Mutations in a nanobody designed against an Oceanobacillus phosphatase-domain protein

A tryptophan in the last helix of the target, a phosphotyrosine protein phosphatase I domain-containing protein from Oceanobacillus, marks a site where hydrophobic side chains lie among acidic loops. All structures and mutation effects described here come from computation, and none from laboratory measurement.

Target sequence: MNVLFVCTGNTCRSPMAEALLKQRAPAEMHVKSCGITAMPGAPASRQTTEVLRRQGIEINHQASPISQELVQWADLILTMTASHKEMVWAKYPEERKKIYTLKEFALHADIQIWNELEKVYTELEEKRKRCLEQLDAEVDPIKQNQLLYEACHEELETIHCLKSQLVHSDIADPFGGPAAYYLETKQEIETCLNQWLSPEE

Starting nanobody: EVQLVESGGGLVKPGGSLRLSCAASGFTISSSLLFWFRQAPGKEREFVSAISPAGRTIYADSVKGRFTISRDNAKNSLYLQMNSLRAEDTAVYYCVTYQRKGGTYSDYWGQGTLVTVSS

Folding the sequences together gives this model.
């Protein structure tokens, strides 16, 4: 089974999640991480590396941007935040059913809201396709965007309302904070991974 | 002792349906991560489906929309409903669980059940 973690830069949260899952996973589970705006080859942050090293985990991380190849490779995509999930959903609409936040997937966080959002995003994509099929290819881009917005405004308003109800879907961003924030983020990720892989018995 | 026993494999025609069962003992299925894997002759093991303790289901792209994973907590059993079967679904199907003992994670495999899709 192929698991892909996603954050913004692929230097803090998603490399941490990758390393923690690799330590726990069976041999048939393969793990990668990426970032929505990752600078290729960037190392993991020093504090991420340090928090993992104190647990006996050594990493040699090189940041990777999200790509179609990585998305197709994954059987499961786990994002660190609701915003990450939405960006990946928007870019890869055919893959939505394998994309979750880590907390949604492991803890059932905000599950009813996410189910409604998936329905509305599906409706939005169908409307956009129909509108684009009816538009002349020579219509100027500004006018085209205005027509698409007007046709889809109900779905966009519903998405905005549902997004405002998401309260439990995010792994805290430690970036720019003290070492204690990185430890708290690690512990939060570990709680999700332990709940997902096997509760203690 | 953790044990997994698959059943329900057999010969089926293309387009047919088959339901695999996995009887679990030595652990509680409702609190475990559970998998179906398959291995065709001369090929590597392939992920088919998973179900998490929270009831989240995951499918490989090759089976999505045709296969359904489920569990029955009262019977301590895992199921795979296979519809619209194709020749490429021919494989030995394995039930797999992932267990933690003393801080170490281990996977446990059943012996497998053969599914043959042929006219």
């Amino acid at each position: 089974m192929n698991v892909l973690f996603v954050c913004t830069g692929n230097t803090c949260r998603s490399p941490m999640a990758e390393a923690l899952l690799k330590q726990r996973a069976p041999a048939e589970m393969h793990v990668k991480s990426c970032g929505i705006t990752a600078m290729p080859g960037a190392p993991a942050s020093r504090q991420t590396t340090e928090v993992l090293r104190r647990q006996g985990i050594e990493i040699n991380h090189q940041a990777s941007p999200i790509s179609q190849e990585l998305v197709q490779w994954a059987d499961l995509i786990l994002t660190m935040t609701a915003s990450h999930k939405e960006m990946v959903w928007a870019k890869y609409p055919e893959e939505r059913k394998k994309i979750y936040t880590l907390k949604e997937f492991a803890l059932h966080a905000d599950i009813q809201i996410w189910n409604e959002l998936e329905k509305v995003y599906t409706e939005l994509e169908e409307k956009r396709k129909r509108c684009l099929e009816q538009l002349d290819a020579e219509v100027d881009p500004i006018k085209q965007n205005q027509l698409l917005y007007e046709a889809c405004h109900e779905e966009l308003e519903t998405i905005h309302c549902l997004k405002s109800q998401l309260v439990h879907s995010d792994i805290a961003d430690p970036f720019g904070g003290p070492a204690a924030y990185y430890l708290e983020t690690k512990q939060e990720i570990e709680t999700c991974l332990n709940q997902w892989l096997s509760p203690e018995e | 002792e953790v044990q997994l026993v698959e059943s329900g494999g057999g010969l089926v025609k293309p387009g047919g349906s088959l339901r695999l069962s996995c009887a679990a003992s030595g652990f509680t299925i409702s609190s475990s991560l559970l998998f179906w894997f398959r291995q065709a002759p001369g090929k590597e093991r392939e992920f088919v489906s998973a179900i998490s303790p929270a009831g989240r289901t995951i499918y490989a792209d090759s089976v999505k929309g045709r296969f359904t994973i489920s569990r029955d907590n009262a019977k301590n059993s895992l199921y795979l409903q296979m519809n619209s079967l194709r020749a490429e679904d021919t494989a030995v199907y394995y039930c797999v669980t992932y267990q933690r003992k003393g801080g170490t994670y281990s996977d446990y495999w059943g012996q497998g059940t053969l599914v043959t899709v042929s006219s």

Numbering runs sequentially along each chain and follows no antibody scheme. Each round tests a nanobody mutation against the parent, the best design up to that point.

Ile58Met, in CDR2, ranks far worse than the starting design. Isoleucine rests against the target's Met1, Asp75, Leu76 and Phe105, whereas the methionine variant cannot be docked reliably. Both residues are hydrophobic, so the compact, branched shape of isoleucine probably matters.

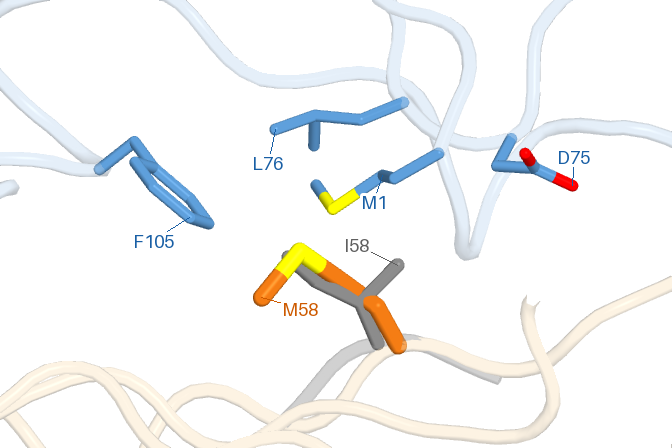
Ile58Met, with the old side chain gray, the new one orange, and target residues Met1, Asp75, Leu76 and Phe105 blue. Only one of the repeated predictions is pictured each time, with dashes for its possible hydrogen bonds; the text counts only contacts that most of the models share.

Ser31Arg, in CDR1, outperforms the starting design in silico and becomes the parent. Serine only grazes target Pro199, while arginine reaches target Glu200. A long, positive side chain plausibly suits this acidic tail, although no salt bridge appears. Elsewhere, nanobody Tyr98 loses contact with target Leu197.

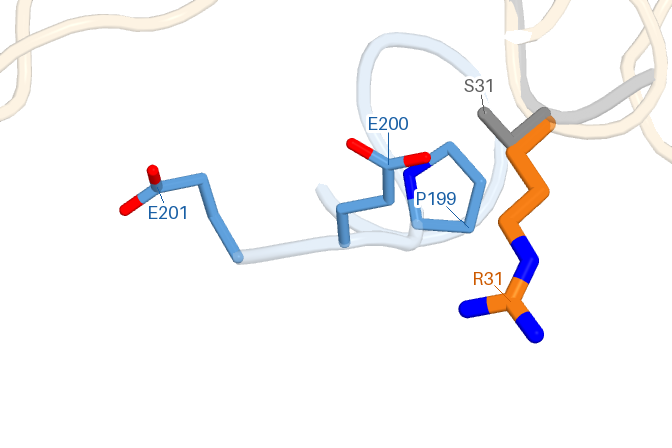
Ser31Arg beside target Pro199, Glu200 and Glu201.

Ile58Asp is far inferior by the score. The isoleucine's packing gives way to a complex with no dependable arrangement. Aspartate would put a negative charge beside the target's hydrophobic Leu76 and Phe105, and target Asp75 would likely repel it.

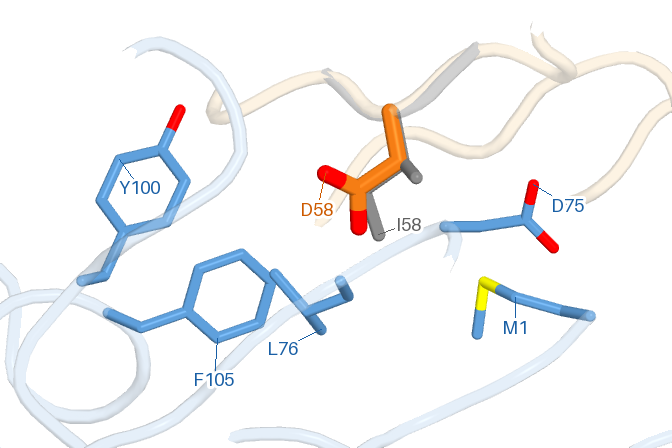
Ile58Asp laid onto the parent's pose, with target Met1, Asp75, Leu76, Tyr100 and Phe105.

Ser52Ala, in CDR2, ranks about level with the parent and is not kept. Either side chain just brushes target Trp196, suggesting that the serine hydroxyl contributes little.

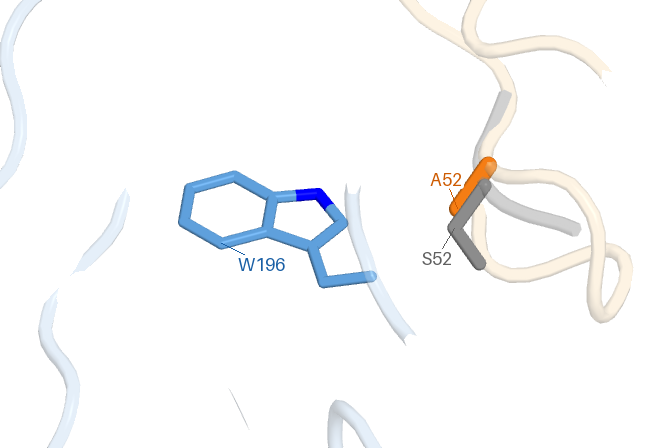
Ser52Ala next to target Trp196.

Ala54Gly, also in CDR2, leaves the ranking essentially unchanged, and the parent stays. Alanine lies against target His108 and makes a backbone hydrogen bond to it, while glycine keeps only a faint contact. Nanobody Arg31 also leaves target Glu200, so neither interaction seems essential.

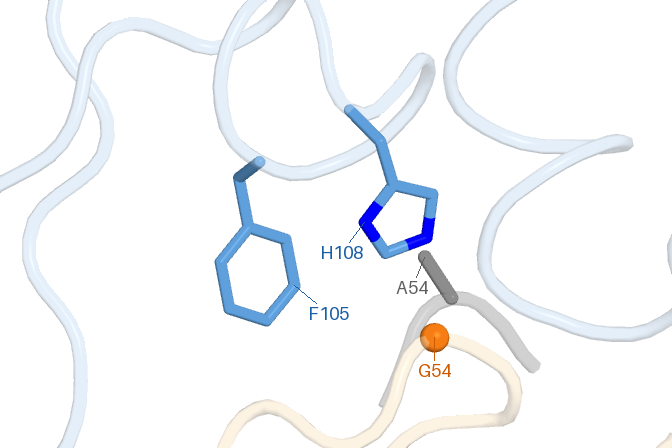
Ala54Gly with target Phe105 and His108.

Gly55Tyr underperforms in silico and is dropped. Neither residue has a lasting target contact at this CDR2 position, so the effect is probably indirect. Among several shifts, nanobody Ser52 gains target Phe105, but nanobody Arg56 loses a hydrogen bond to the backbone of target Glu104. The loop may need glycine's conformational freedom.

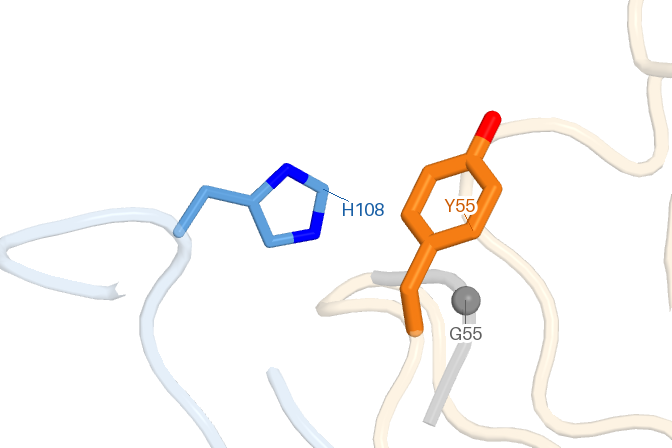
Gly55Tyr with target His108.

Tyr98Arg, in CDR3, ranks worse than the parent. Tyrosine leans on target Pro26; arginine retains that contact, adds target Ala25 and hydrogen-bonds to the backbone of target Arg24. However, nanobody Arg31 and Arg100 lose target Glu200 and Glu201, respectively. The local gains may not make up for losing both the aromatic ring and these tail contacts.

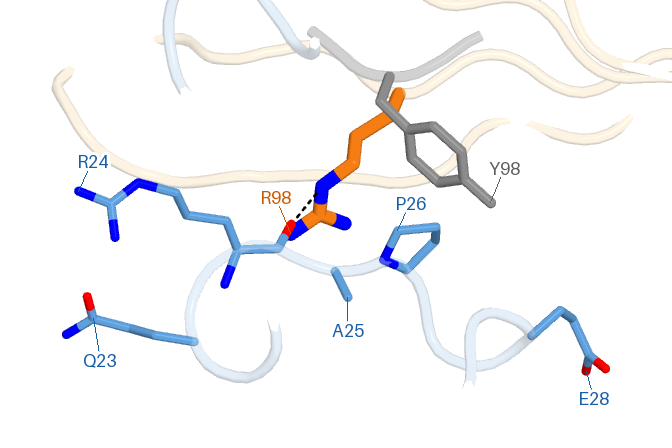
Tyr98Arg among target Gln23, Arg24, Ala25, Pro26 and Glu28.

Leu33Phe, in CDR1, underperforms by a wide margin. Leucine lightly touches target Trp196 and Leu197, and with phenylalanine the nanobody's placement becomes uncertain. There is probably too little room for a rigid ring.

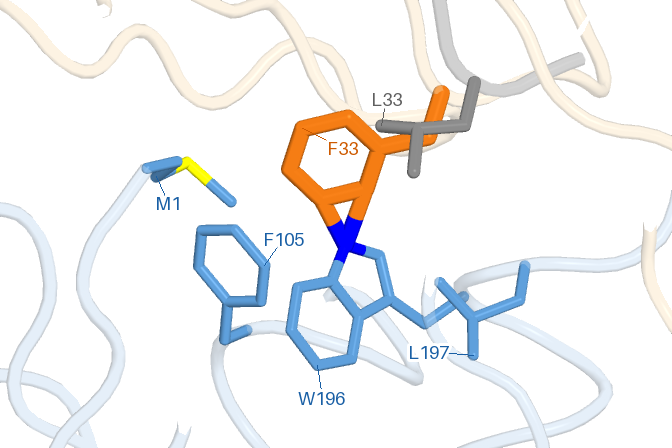
Leu33Phe with target Met1, Phe105, Trp196 and Leu197.

Ala54His is comparable to the parent by the score and is not adopted. Histidine preserves alanine's packing and backbone hydrogen bond with target His108. At the target's tail, nanobody Arg100 moves from Glu201 to a salt bridge with Glu200, which nanobody Arg31 releases, in an apparently even exchange.

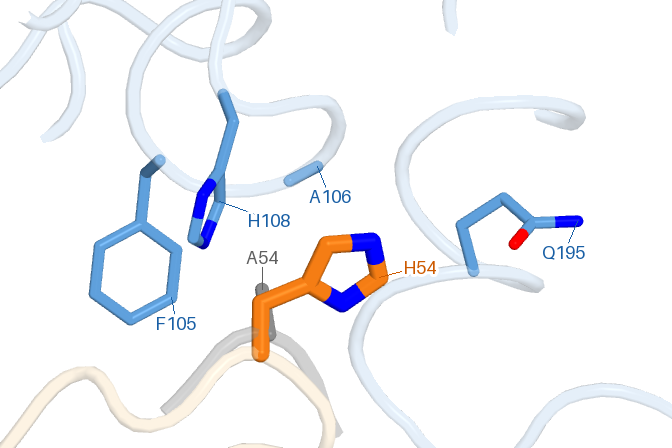
Ala54His near target Phe105, Ala106, His108 and Gln195.

Thr28Ala, in CDR1, performs much like the parent, which is retained. Neither residue engages the target consistently, which may explain why the shorter side chain is tolerated.

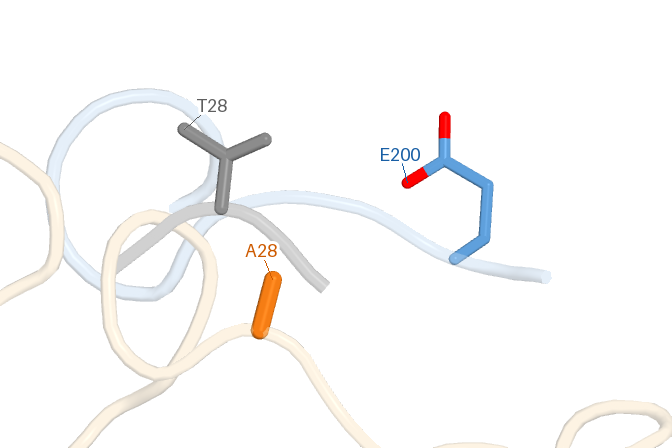
Thr28Ala with target Glu200.

Leu33Trp ranks far worse. Leucine's light contact with target Trp196 and Leu197 is replaced by a complex that cannot be modelled with confidence. As with phenylalanine, crowding is the likely cause.

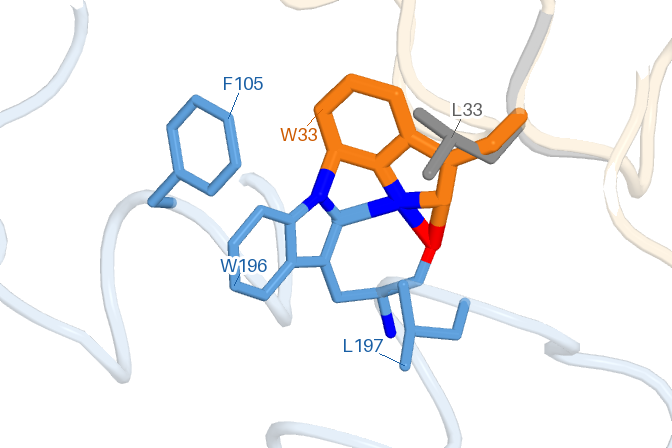
Leu33Trp with target Phe105, Trp196 and Leu197.

Phe35Met, in CDR1, is superior by the score and joins Ser31Arg in the parent. Phenylalanine presses on target Met1, which methionine scarcely reaches. Nanobody Arg45, Ser52 and Arg56 gain packing against target Glu28, Phe105 and Glu104, respectively, while other contacts lapse, including that of nanobody Ile58 with target Met1. A slimmer, flexible side chain may let the surrounding surfaces settle together.

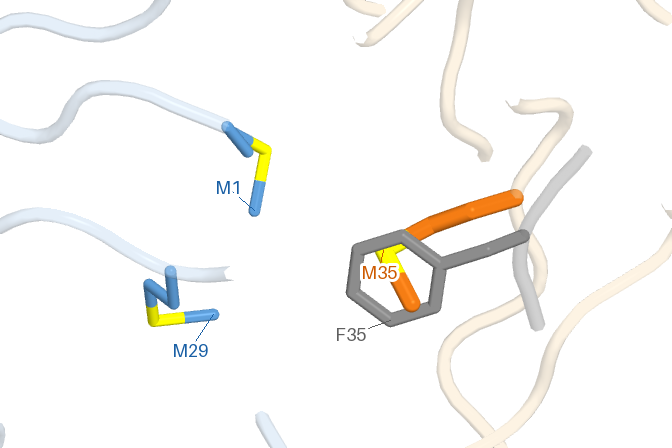
Phe35Met beside target Met1 and Met29.

Arg56Ile, in CDR2, ranks better and is carried forward too. Arginine lies along the target's Tyr100, Glu104, Phe105 and Ile111 and forms a salt bridge with that glutamate. Isoleucine gives up the glutamate and keeps the hydrophobic partners. This patch seems to prefer a nonpolar residue, perhaps because the salt bridge does not repay the cost of partly burying a charge.

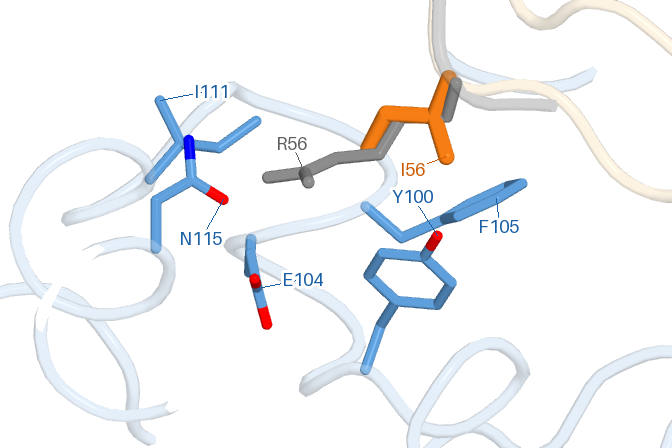
Arg56Ile among target Tyr100, Glu104, Phe105, Ile111 and Asn115.

Ser32Tyr, in CDR1, is far inferior to the new parent by the score. Tyrosine turns serine's glancing contact with target Ser198 into fuller packing, but nanobody Ala54 loses its backbone hydrogen bond to target His108. Ala54Gly loses that bond without penalty, so the contacts do not explain so large a drop.

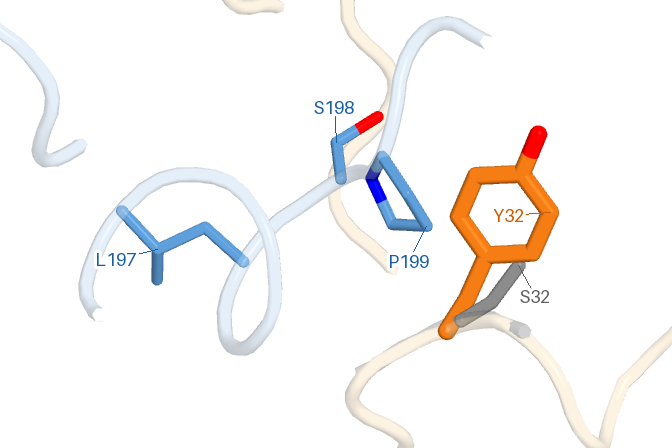
Ser32Tyr alongside target Leu197, Ser198 and Pro199.

Tyr98Trp underperforms in silico and is discarded. In this parent, tyrosine sits against target Pro26, Met29 and Leu197 and makes a backbone hydrogen bond to target Ser198. Tryptophan holds only Pro26 and Met29, suggesting that the larger ring fits poorly beside the end of the target's last helix.

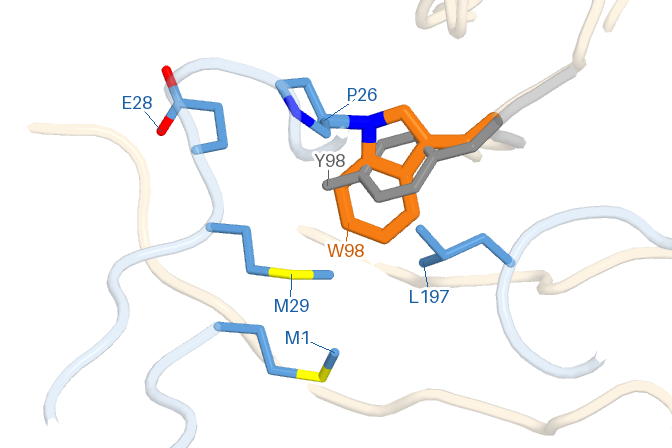
Tyr98Trp with target Met1, Pro26, Glu28, Met29 and Leu197.

Asp107Ser, in CDR3, ranks about the same, so the parent stands. Both residues touch target Pro26. The serine and nanobody Trp109 each gain a hydrogen bond to target Glu28, and nanobody Ile58 regains target Met1. The new polar bonds may do little more than replace bonds to water.

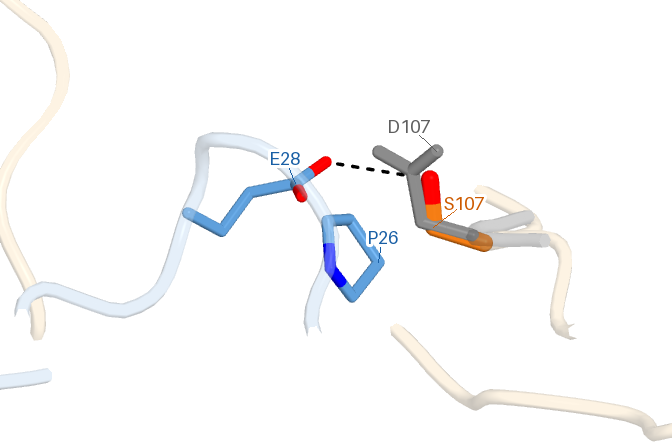
Asp107Ser beside target Pro26 and Glu28.

The best design overall is Ser31Arg+Phe35Met+Arg56Ile, which ranks far better than the start and has a confidently predicted interface.

Its sequence: EVQLVESGGGLVKPGGSLRLSCAASGFTISRSLLMWFRQAPGKEREFVSAISPAGITIYADSVKGRFTISRDNAKNSLYLQMNSLRAEDTAVYYCVTYQRKGGTYSDYWGQGTLVTVSS

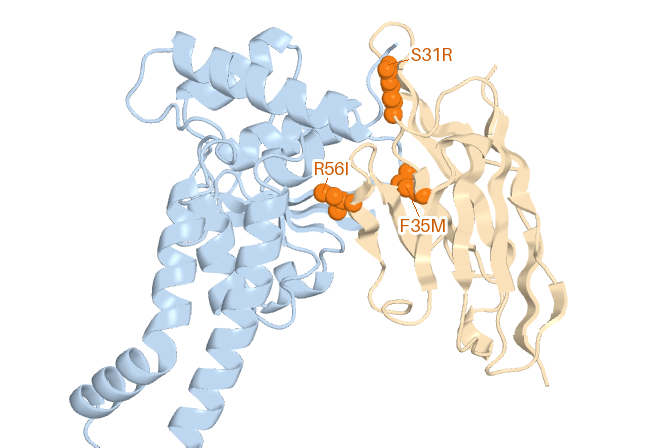
The whole Ser31Arg+Phe35Met+Arg56Ile complex, with the target pale blue, the nanobody pale orange and the mutated side chains as orange spheres.

The predictions favor a binder that covers the target's Leu76, Tyr100, Phe105 and Ile111 with branched hydrophobic side chains, here Ile56 and Ile58. They also favor the moderately sized nanobody Leu33 against target Trp196 and Leu197, and nanobody Tyr98 spanning target Pro26, Met29 and Leu197. Methionine is preferred to phenylalanine at nanobody position 35, and arginine to serine at 31, near the acidic tail, although nanobody Arg100 supplies the salt bridge to target Glu200 in the best design. Nanobody Tyr105 and the framework's Phe37, Arg45, Phe47 and Trp109 also line the modelled interface but are untested.

On the nanobody, the predictions argue against large aromatics at 33, tyrosine at 32 or 55, methionine or aspartate at 58, and arginine or tryptophan at 98. Positions 28, 52, 54 and 107 tolerate the mutations tried without clear gain. Overall, the computed rankings reward well-fitted hydrophobic packing more than added bulk or extra hydrogen bonds.